The target is an ABM domain-containing protein from Pseudomonas, with the sequence: MRSSDPCTPFSQFVEFVVDPLHVQDLVTALIARVERFTCLCPGFISAQVHVSEAGDRVLMQLSWPSRQYSELAIERSQTAEPDLLHLARQHHASALLFSTFNAVAQVCAVPAVEGRGQ

The starting binder is an antibody Fv: VH: QVQLQESGPGLVKPSQTLSLTCSFSGFSLSSSGDWIGWIRQPSGKGLEWLAHILAKGRTLYNPSLKSRLTISKDTSKNQVSLKITSVTAADTAVYFCAHLDNSVFALLYWGQGTLVTVSS VL: DIQMTQSTSSLSASVGDRVTITCRASQSISILLNWYQQKPGKAVKLLIYYASNLNSGVPSRFSGSGSGTDYTLTISSLQQEDFATYFCQQQFSLSPTFGQGTKLEIK

This is the structural model for those sequences.
């Protein structure tokens, strides 16, 4: 899929509520799934996996050029990988939450002085 | 402009290892999300995918040939190599390297191909 | 493996004809279907990606359509330079596969 305009990245968030004793195994399994499958999907931009400071939540963010790319990845996963609900059950997660967002802005630290206005 | 050029031995004896090199220009494998792949075509036959390699070193192999294939890269030389062990006459083919563009998800640029004949 | 079938291996046509080449997948491939053109002694060219998107520099007489398991490549008015072999290819699975090819010959 191609866009005629610059695309705002499409973010997919997957959150697991899980006992801290199972967090490390879940994180390892998520990274393995991304490396084995997700990063090989059309248009894949990035994946980030976060653990809450309390150690009882795992948040995975997947970035795509658009919703359509994320939908293609889901369709491909149905023939190649167990779904995320199955993974949540294997690691005894008490909740699995999905949400999606369009990125509308990104603000970064100002780089070195060479970028000052002229 | 992306360009790819295959090089190989031309003739290989049965049971030996076939080594192929793809030299490319117009993109950097170390700085892109794109892939380099190898595809072969026996004379008068169809195309068969062999392997892919990505900038971060992730490799994928055709499952029917996986035990005999090794794909590797030399990012400093803009080269990707394929080795096929224990060759037989069935490995006689034209070998292509190609650039898979991540966003269009297709083999966008191809080399001209190099013929490899396996014969005693 | 996902099998890709091009039921016609050879097709004869004249300049100016409308030509349709078909491709069937053994399972749904969700528009992850590419078309390539191969001529002897020349690099293979990508024509169509995502089933219907025309690659840059490909003449507008080429078009692709289809979804699920059934896909077609159409050349609306055949030109002399279009005589070649045409392959479909699925990129849906981690093991991409090609159709057997359809050779388009001068009648």
């Amino acid at each position: 899929m191609r866009s005629s305009d610059p695309c705002t990245p499409f973010s997919q968030f997957v959150e697991f509520v899980v006992d801290p004793l199972h967090v490390q195994d879940l994180v390892t399994a998520l990274i393995a799934r991304v490396e084995r499958f997700t990063c090989l999907c059309p248009g894949f931009i990035s994946a980030q996996v976060h653990v809450s400071e309390a150690g009882d939540r795992v948040l995975m963010q997947l970035s795509w050029p658009s919703r359509q790319y994320s939908e293609l990845a889901i369709e491909r996963s149905q023939t190649a990988e167990p779904d995320l609900l199955h993974l949540a059950r294997q690691h005894h997660a008490s909740a699995l939450l999905f949400s999606t967002f369009n990125a509308v802005a990104q603000v970064c630290a100002v780089p070195a002085v060479e970028g000052r206005g002229q | 402009q992306v360009q790819l050029q295959e090089s190989g031995p031309g003739l290989v004896k049965p049971s030996q290892t076939l080594s192929l090199t793809c030299s490319f220009s117009g993109f950097s494998l170390s700085s892109s999300g794109d892939w380099i792949g190898w595809i072969r075509q026996p004379s008068g036959k169809g195309l068969e995918w062999l392997a892919h390699i990505l900038a971060k070193g992730r490799t994928l192999y055709n499952p029917s040939l996986k035990s005999r294939l090794t794909i590797s890269k030399d990012t400093s030389k803009n080269q990707v190599s394929l080795k096929i062990t224990s060759v037989t006459a069935a490995d006689t083919a034209v070998y292509f390297c190609a650039h898979l563009d991540n966003s269009v998800f297709a083999l966008l640029y191809w080399g001209q191909g190099t013929l490899v004949t396996v014969s005693s | 493996d996902i099998q890709m079938t091009q039921s016609t291996s050879s097709l004869s046509a004249s300049v100016g004809d409308r030509v349709t080449i078909t491709c069937r997948a053994s399972q749904s491939i969700s528009i992850l279907l590419n078309w390539y053109q191969q001529k002897p002694g020349k690099a293979v060219k990508l024509l169509i990606y995502y089933a219907s998107n025309l690659n840059s520099g490909v003449p507008s007489r080429f078009s692709g359509s289809g979804s699920g398991t059934d896909y077609t490549l159409t050349i609306s008015s055949l030109q002399q330079e279009d005589f070649a072999t045409y392959f479909c290819q699925q990129q849906f699975s981690l093991s991409p596969t090609f159709g057997q090819g359809t050779k388009l010959e001068i009648k």

The site centres on a target loop, Cys41 to Phe44, flanked by one helix carrying Glu35, Cys39 and Leu40 and another carrying Tyr69, Glu75 and Arg76. Each chain is numbered sequentially. Binder residues are marked VH or VL, and unmarked residues belong to the target. At the start, VH Asn102 hydrogen-bonds to the loop's backbone, VH Phe105 lies against Cys41, Pro42 and Arg76, and VL Phe92 rests on the second helix. All structures and changes in binding described here are computed predictions, not measurements.

The first trial makes VH Asn102→Asp in CDR-H3, and predicted affinity decreases sharply. The asparagine forms hydrogen bonds with the backbone of Gly43, whereas the variant cannot be placed reliably on the target. Aspartate has nearly the same shape, so the likely cause is chemical: its side chain cannot donate a hydrogen bond, and it brings a negative charge near backbone carbonyls. The starting design remains the current lead.

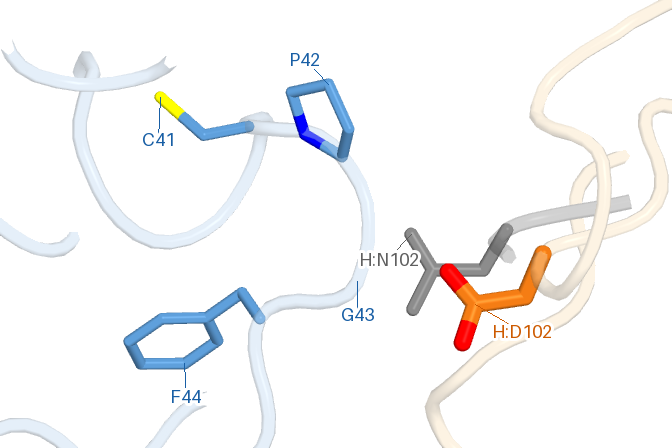
VH Asn102→Asp is laid onto the earlier pose beside Cys41 to Phe44, with the old side chain gray, the new one orange and target residues blue. In every panel, a dashed line is a polar contact in that particular model; the text counts only contacts that most of the models share.

The next trial combines VH Asn102→Lys + VH Ser103→Ala + VL Phe92→Tyr, and the variant is far less likely to bind, by the model. The original residues hydrogen-bond to Gly43, Tyr69 and Arg76, respectively. No dependable structure emerges to show what their replacements do, so the loss cannot be assigned to one mutation. None is kept.

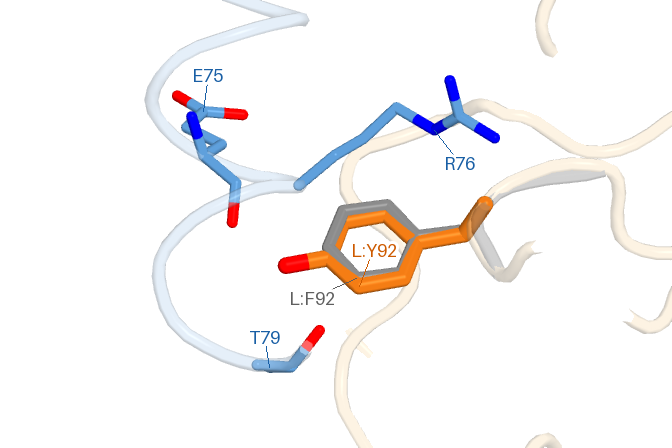
VL Phe92→Tyr is superimposed on the earlier pose near Glu75, Arg76 and Thr79.

With VH Gly33→Arg in CDR-H1, predicted affinity increases, and the variant becomes the current lead. Neither residue makes a lasting contact with the target. Elsewhere, VH Asn102 gains a hydrogen bond to the Cys41 backbone, and VL Tyr50 meets Tyr69. Replacing a flexible glycine may help indirectly, by restricting the shapes CDR-H1 can take.

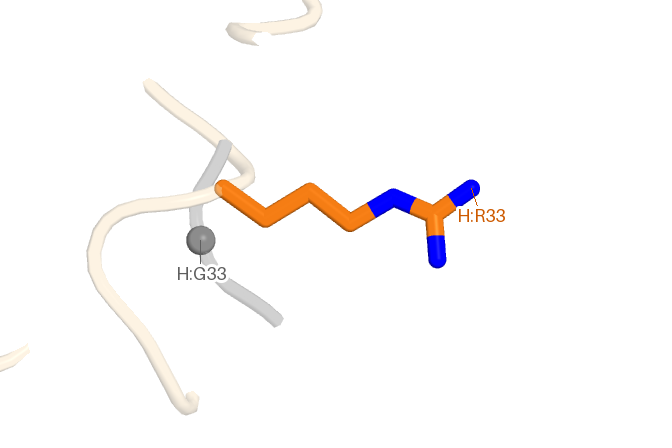
VH Gly33→Arg is shown with no target residue near enough to draw.

VH Ala55→Phe + VH Ser103→Leu + VL Phe92→Trp gives what is expected to be a much stronger binder. VH Phe55 reaches Cys39, where alanine had no regular contact. VH Leu103 keeps the main-chain hydrogen bond to Tyr69 and adds packing against Pro6 and Pro65, while VL Trp92 preserves the contacts with Glu75 and Arg76. Greater burial of nonpolar surface plausibly outweighs the loss of hydrogen bonds to the Arg36 and Cys41 backbones and of the contact between VH Leu60 and Leu40. The three mutations are carried forward together, their separate shares unknown.

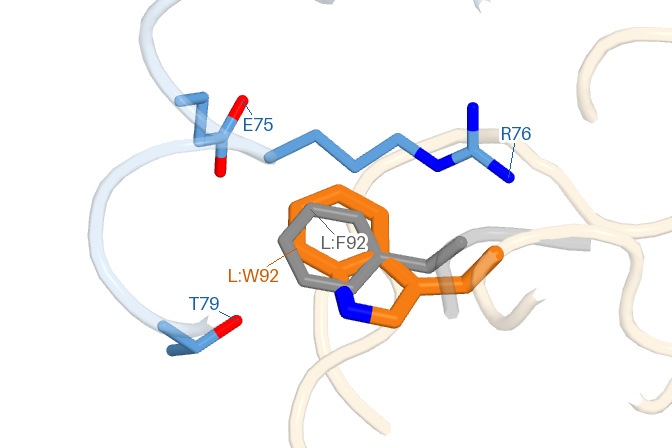
VL Phe92→Trp appears beside Glu75, Arg76 and Thr79.

A trial of VH Arg58→Lys in CDR-H2 leaves predicted affinity essentially unchanged. Both residues hydrogen-bond to the Glu35 backbone, which may be why they are interchangeable here. Lysine also lies against Cys39 and Leu40, and VH Leu60 regains Leu40, but the added packing brings no evident benefit. The current lead stands.

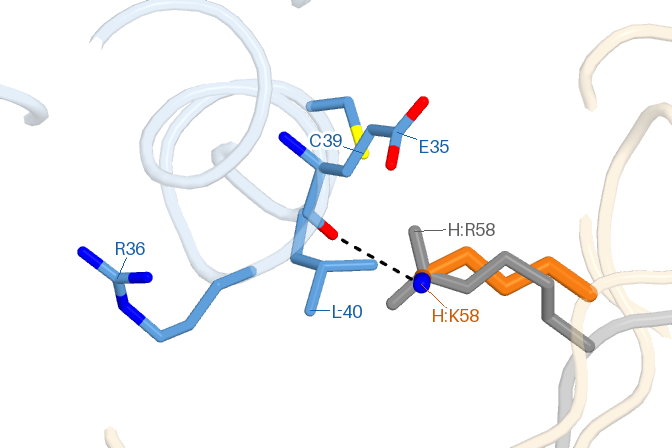
VH Arg58→Lys is drawn with Glu35, Arg36, Cys39 and Leu40.

After VH Asn102→Lys + VL Ser30→Asp + VL Leu94→Pro, the design is much less likely to bind, by the model, and is set aside. In the current lead these positions hydrogen-bond to the Gly43 and Phe44 backbone, hydrogen-bond to Glu75, and cover Leu40, respectively. The variant's placement is too uncertain to reveal its contacts. Disturbed bonding to the loop, repulsion between aspartate and Glu75, and lost leucine packing are all possible causes.

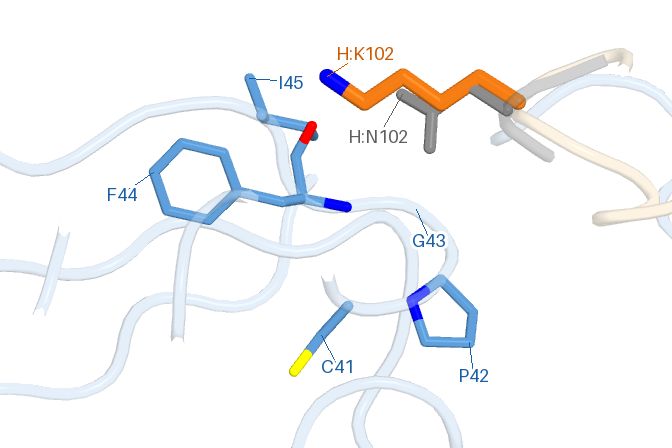
VH Asn102→Lys is overlaid on the earlier pose alongside Cys41 to Ile45.

The combination VH Ser32→Pro + VH Lys56→Arg + VH Arg58→Lys increases predicted affinity and becomes the current lead. The binder shifts on the target, and two previously unengaged positions make contact: VH Pro32 rests on Phe44, and VH Arg56 forms a salt bridge with Glu35. VH Lys58 retains the hydrogen bond to the Glu35 backbone, adds its own salt bridge to that residue and touches Cys39. VH Asp34 now pairs with Arg2, perhaps offsetting the like charge of VH Arg33, which also settles against it.

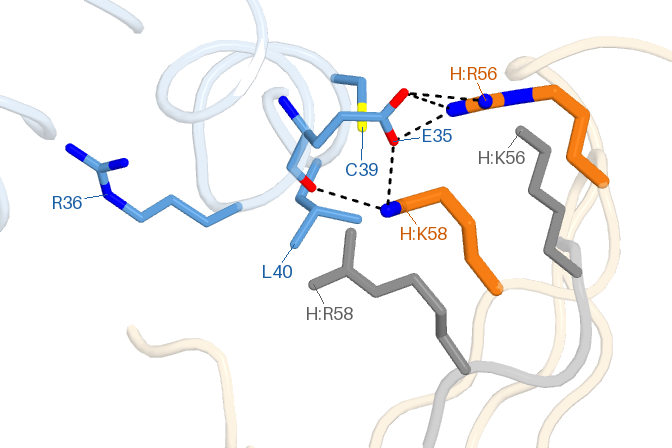
VH Lys56→Arg and VH Arg58→Lys are shown with Glu35, Arg36, Cys39 and Leu40.

VH Pro32→Ser + VH Arg56→Lys + VL Trp92→Tyr is expected to be a far weaker binder and is not adopted. The proline's contact with Phe44 and both salt bridges to Glu35 disappear. Tyrosine keeps hold of Arg76 but trades packing against Glu75 for a hydrogen bond to Thr79. The variant differs from the earlier VH Arg58→Lys single mutant only at VL position 92, and its loss exceeds the preceding gain, which suggests that tyrosine adds to the cost of the two reversions.

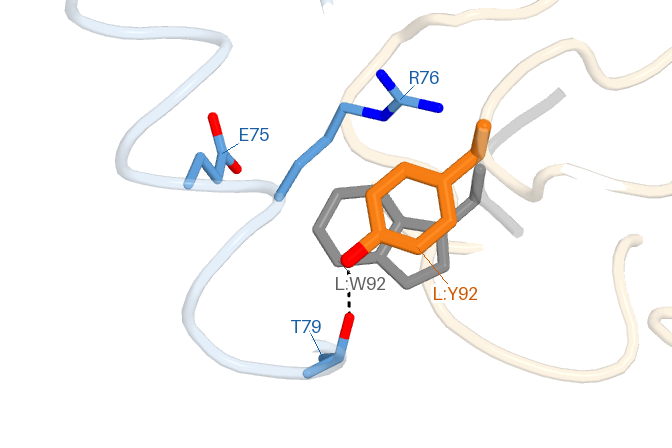
VL Trp92→Tyr is seen next to Glu75, Arg76 and Thr79.

When VH Phe105→Leu is tried alone, predicted affinity decreases steeply. The phenyl ring spans Cys41, Pro42 and Arg76, linking loop and helix, whereas leucine reaches only Pro42. The neighbours adjust too: VL Leu32 loses Pro42, and VH Asn102 stops packing against Gly43 and hydrogen-bonds to Cys41 instead of Phe44. This position seems to need the breadth of a ring as well as hydrophobicity, and phenylalanine stays.

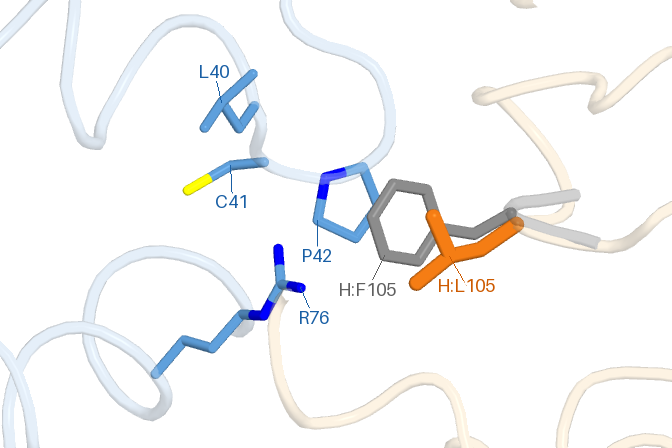
VH Phe105→Leu is drawn among Leu40, Cys41, Pro42 and Arg76.

The single reversion VH Arg56→Lys is expected to bind about as well as the current lead, which is retained. Either side chain forms the salt bridge with Glu35, so either cation appears to serve. This variant differs from the VH Arg58→Lys single mutant only in having VH Pro32, which points to the proline as an important part of the earlier gain.

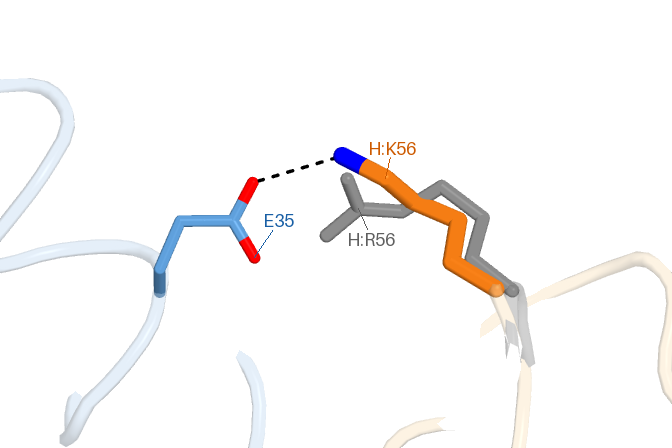
VH Arg56→Lys is shown with Glu35.

With VL Trp92→Asp, predicted affinity decreases, and tryptophan is kept. Aspartate preserves the main-chain hydrogen bond to Arg76 and adds a salt bridge to it, but gives up the ring's packing against Glu75 and Arg76. VH Phe105 also loses Arg76, and VL Ser30 loses its hydrogen bond to Glu75. An ion pair apparently cannot replace a broad aromatic face laid over these long side chains.

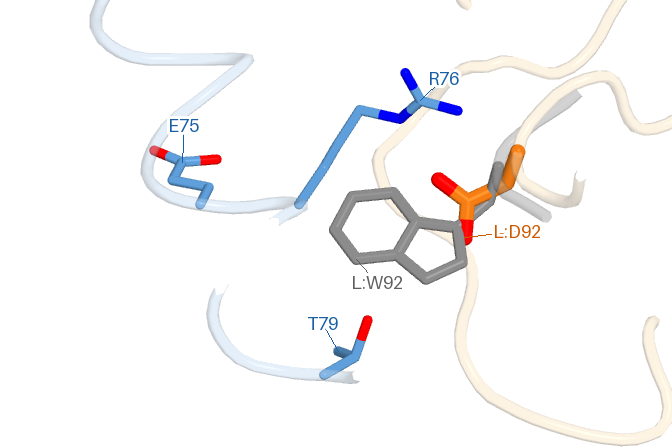
VL Trp92→Asp appears with Glu75, Arg76 and Thr79.

A trial of VH Arg33→Gln + VH Asn102→His + VL Leu32→Tyr yields a design less likely to bind, by the model. Glutamine removes the like-charge contact with Arg2 but also the packing there, and the VH Asp34 salt bridge goes too. Histidine keeps hydrogen bonds to Gly43 but not Phe44. Tyrosine extends beyond Pro42 to Arg76 and the Leu72 backbone, while VH Pro32 loses Phe44 and VH Phe105 loses Cys41. Gains along the helix seem not to repay the losses at the loop and Arg2, and the current lead is unchanged.

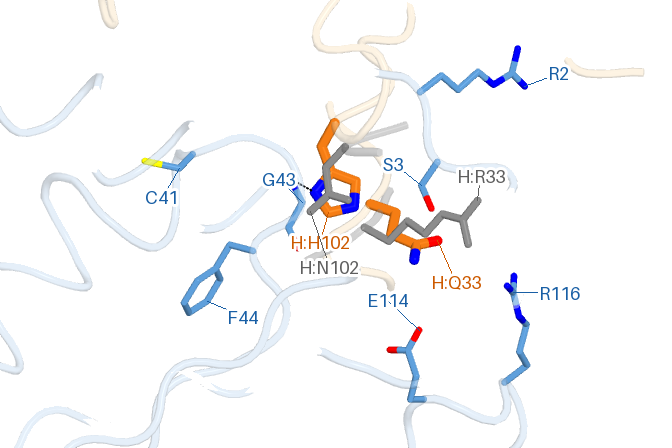
VH Arg33→Gln and VH Asn102→His are shown with target residues including Arg2, Cys41, Gly43 and Phe44.

VH Ser30→Arg makes no appreciable difference to predicted affinity and is not carried forward. Neither side chain engages the target consistently, so this CDR-H1 position probably lies outside the working interface. A new contact between VH Pro32 and Ile45 brings no clear advantage.

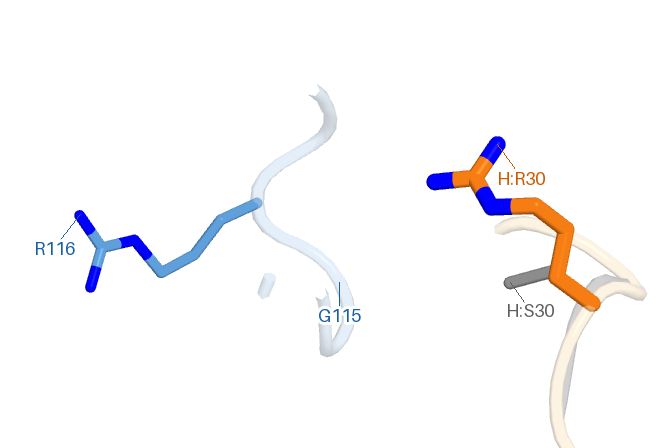
VH Ser30→Arg is drawn with Gly115 and Arg116.

For VH Arg56→Lys + VH Lys58→Ile + VH Asn102→Lys, predicted affinity decreases greatly, and the current lead stays. Both CDR-H2 positions let go of the target, ending their salt bridges to Glu35, and VH Pro32 leaves Phe44. VH Lys102 does hydrogen-bond to the backbones of Cys39, Gly43 and Phe44. The lost ion pairs and the cost of burying a lysine could both contribute, but the trial does not separate them.

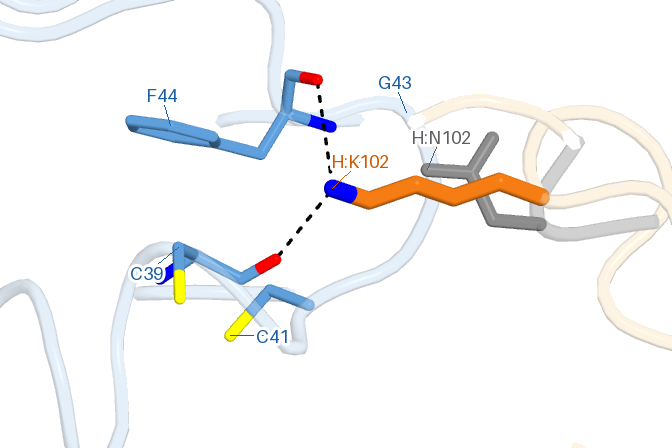
VH Asn102→Lys is shown beside Cys39, Cys41, Gly43 and Phe44.

The best design overall, expected to be a much stronger binder than the start, carries VH Ser32→Pro + VH Gly33→Arg + VH Ala55→Phe + VH Lys56→Arg + VH Arg58→Lys + VH Ser103→Leu + VL Phe92→Trp. Its interface is modelled with confidence.

Its sequence is: VH: QVQLQESGPGLVKPSQTLSLTCSFSGFSLSSPRDWIGWIRQPSGKGLEWLAHILFRGKTLYNPSLKSRLTISKDTSKNQVSLKITSVTAADTAVYFCAHLDNLVFALLYWGQGTLVTVSS VL: DIQMTQSTSSLSASVGDRVTITCRASQSISILLNWYQQKPGKAVKLLIYYASNLNSGVPSRFSGSGSGTDYTLTISSLQQEDFATYFCQQQWSLSPTFGQGTKLEIK

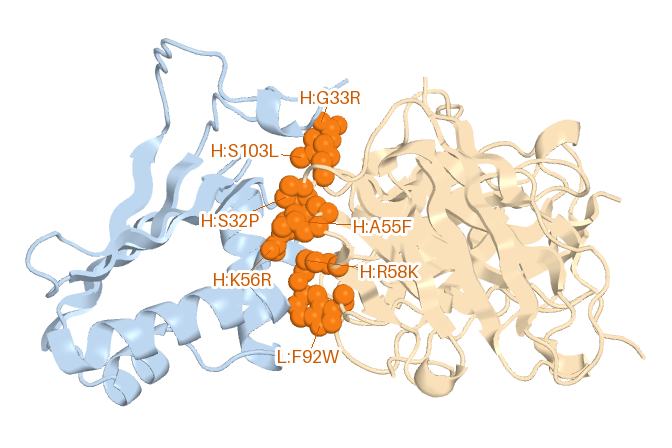
The whole complex shows the target in pale blue, the binder in pale orange and the side chains that differ from the start as orange spheres.

Against this target, the predictions favor a binder that holds the central loop with a neutral hydrogen-bonding asparagine at VH 102 and a phenyl ring at VH 105, and covers Glu75 and Arg76 with a large aromatic at VL 92. Around that core they favor proline at VH 32 against Phe44, arginine over glycine at VH 33, and positive side chains at VH 56 and VH 58 near Glu35, where arginine and lysine fare alike. Bulky nonpolar residues at VH 55 and VH 103 are also favored, though only tested as part of a group. The changes to avoid are introducing a charge at VH 102, shrinking the ring at VH 105 to leucine, and exchanging aromatic packing at VL 92 for a polar contact.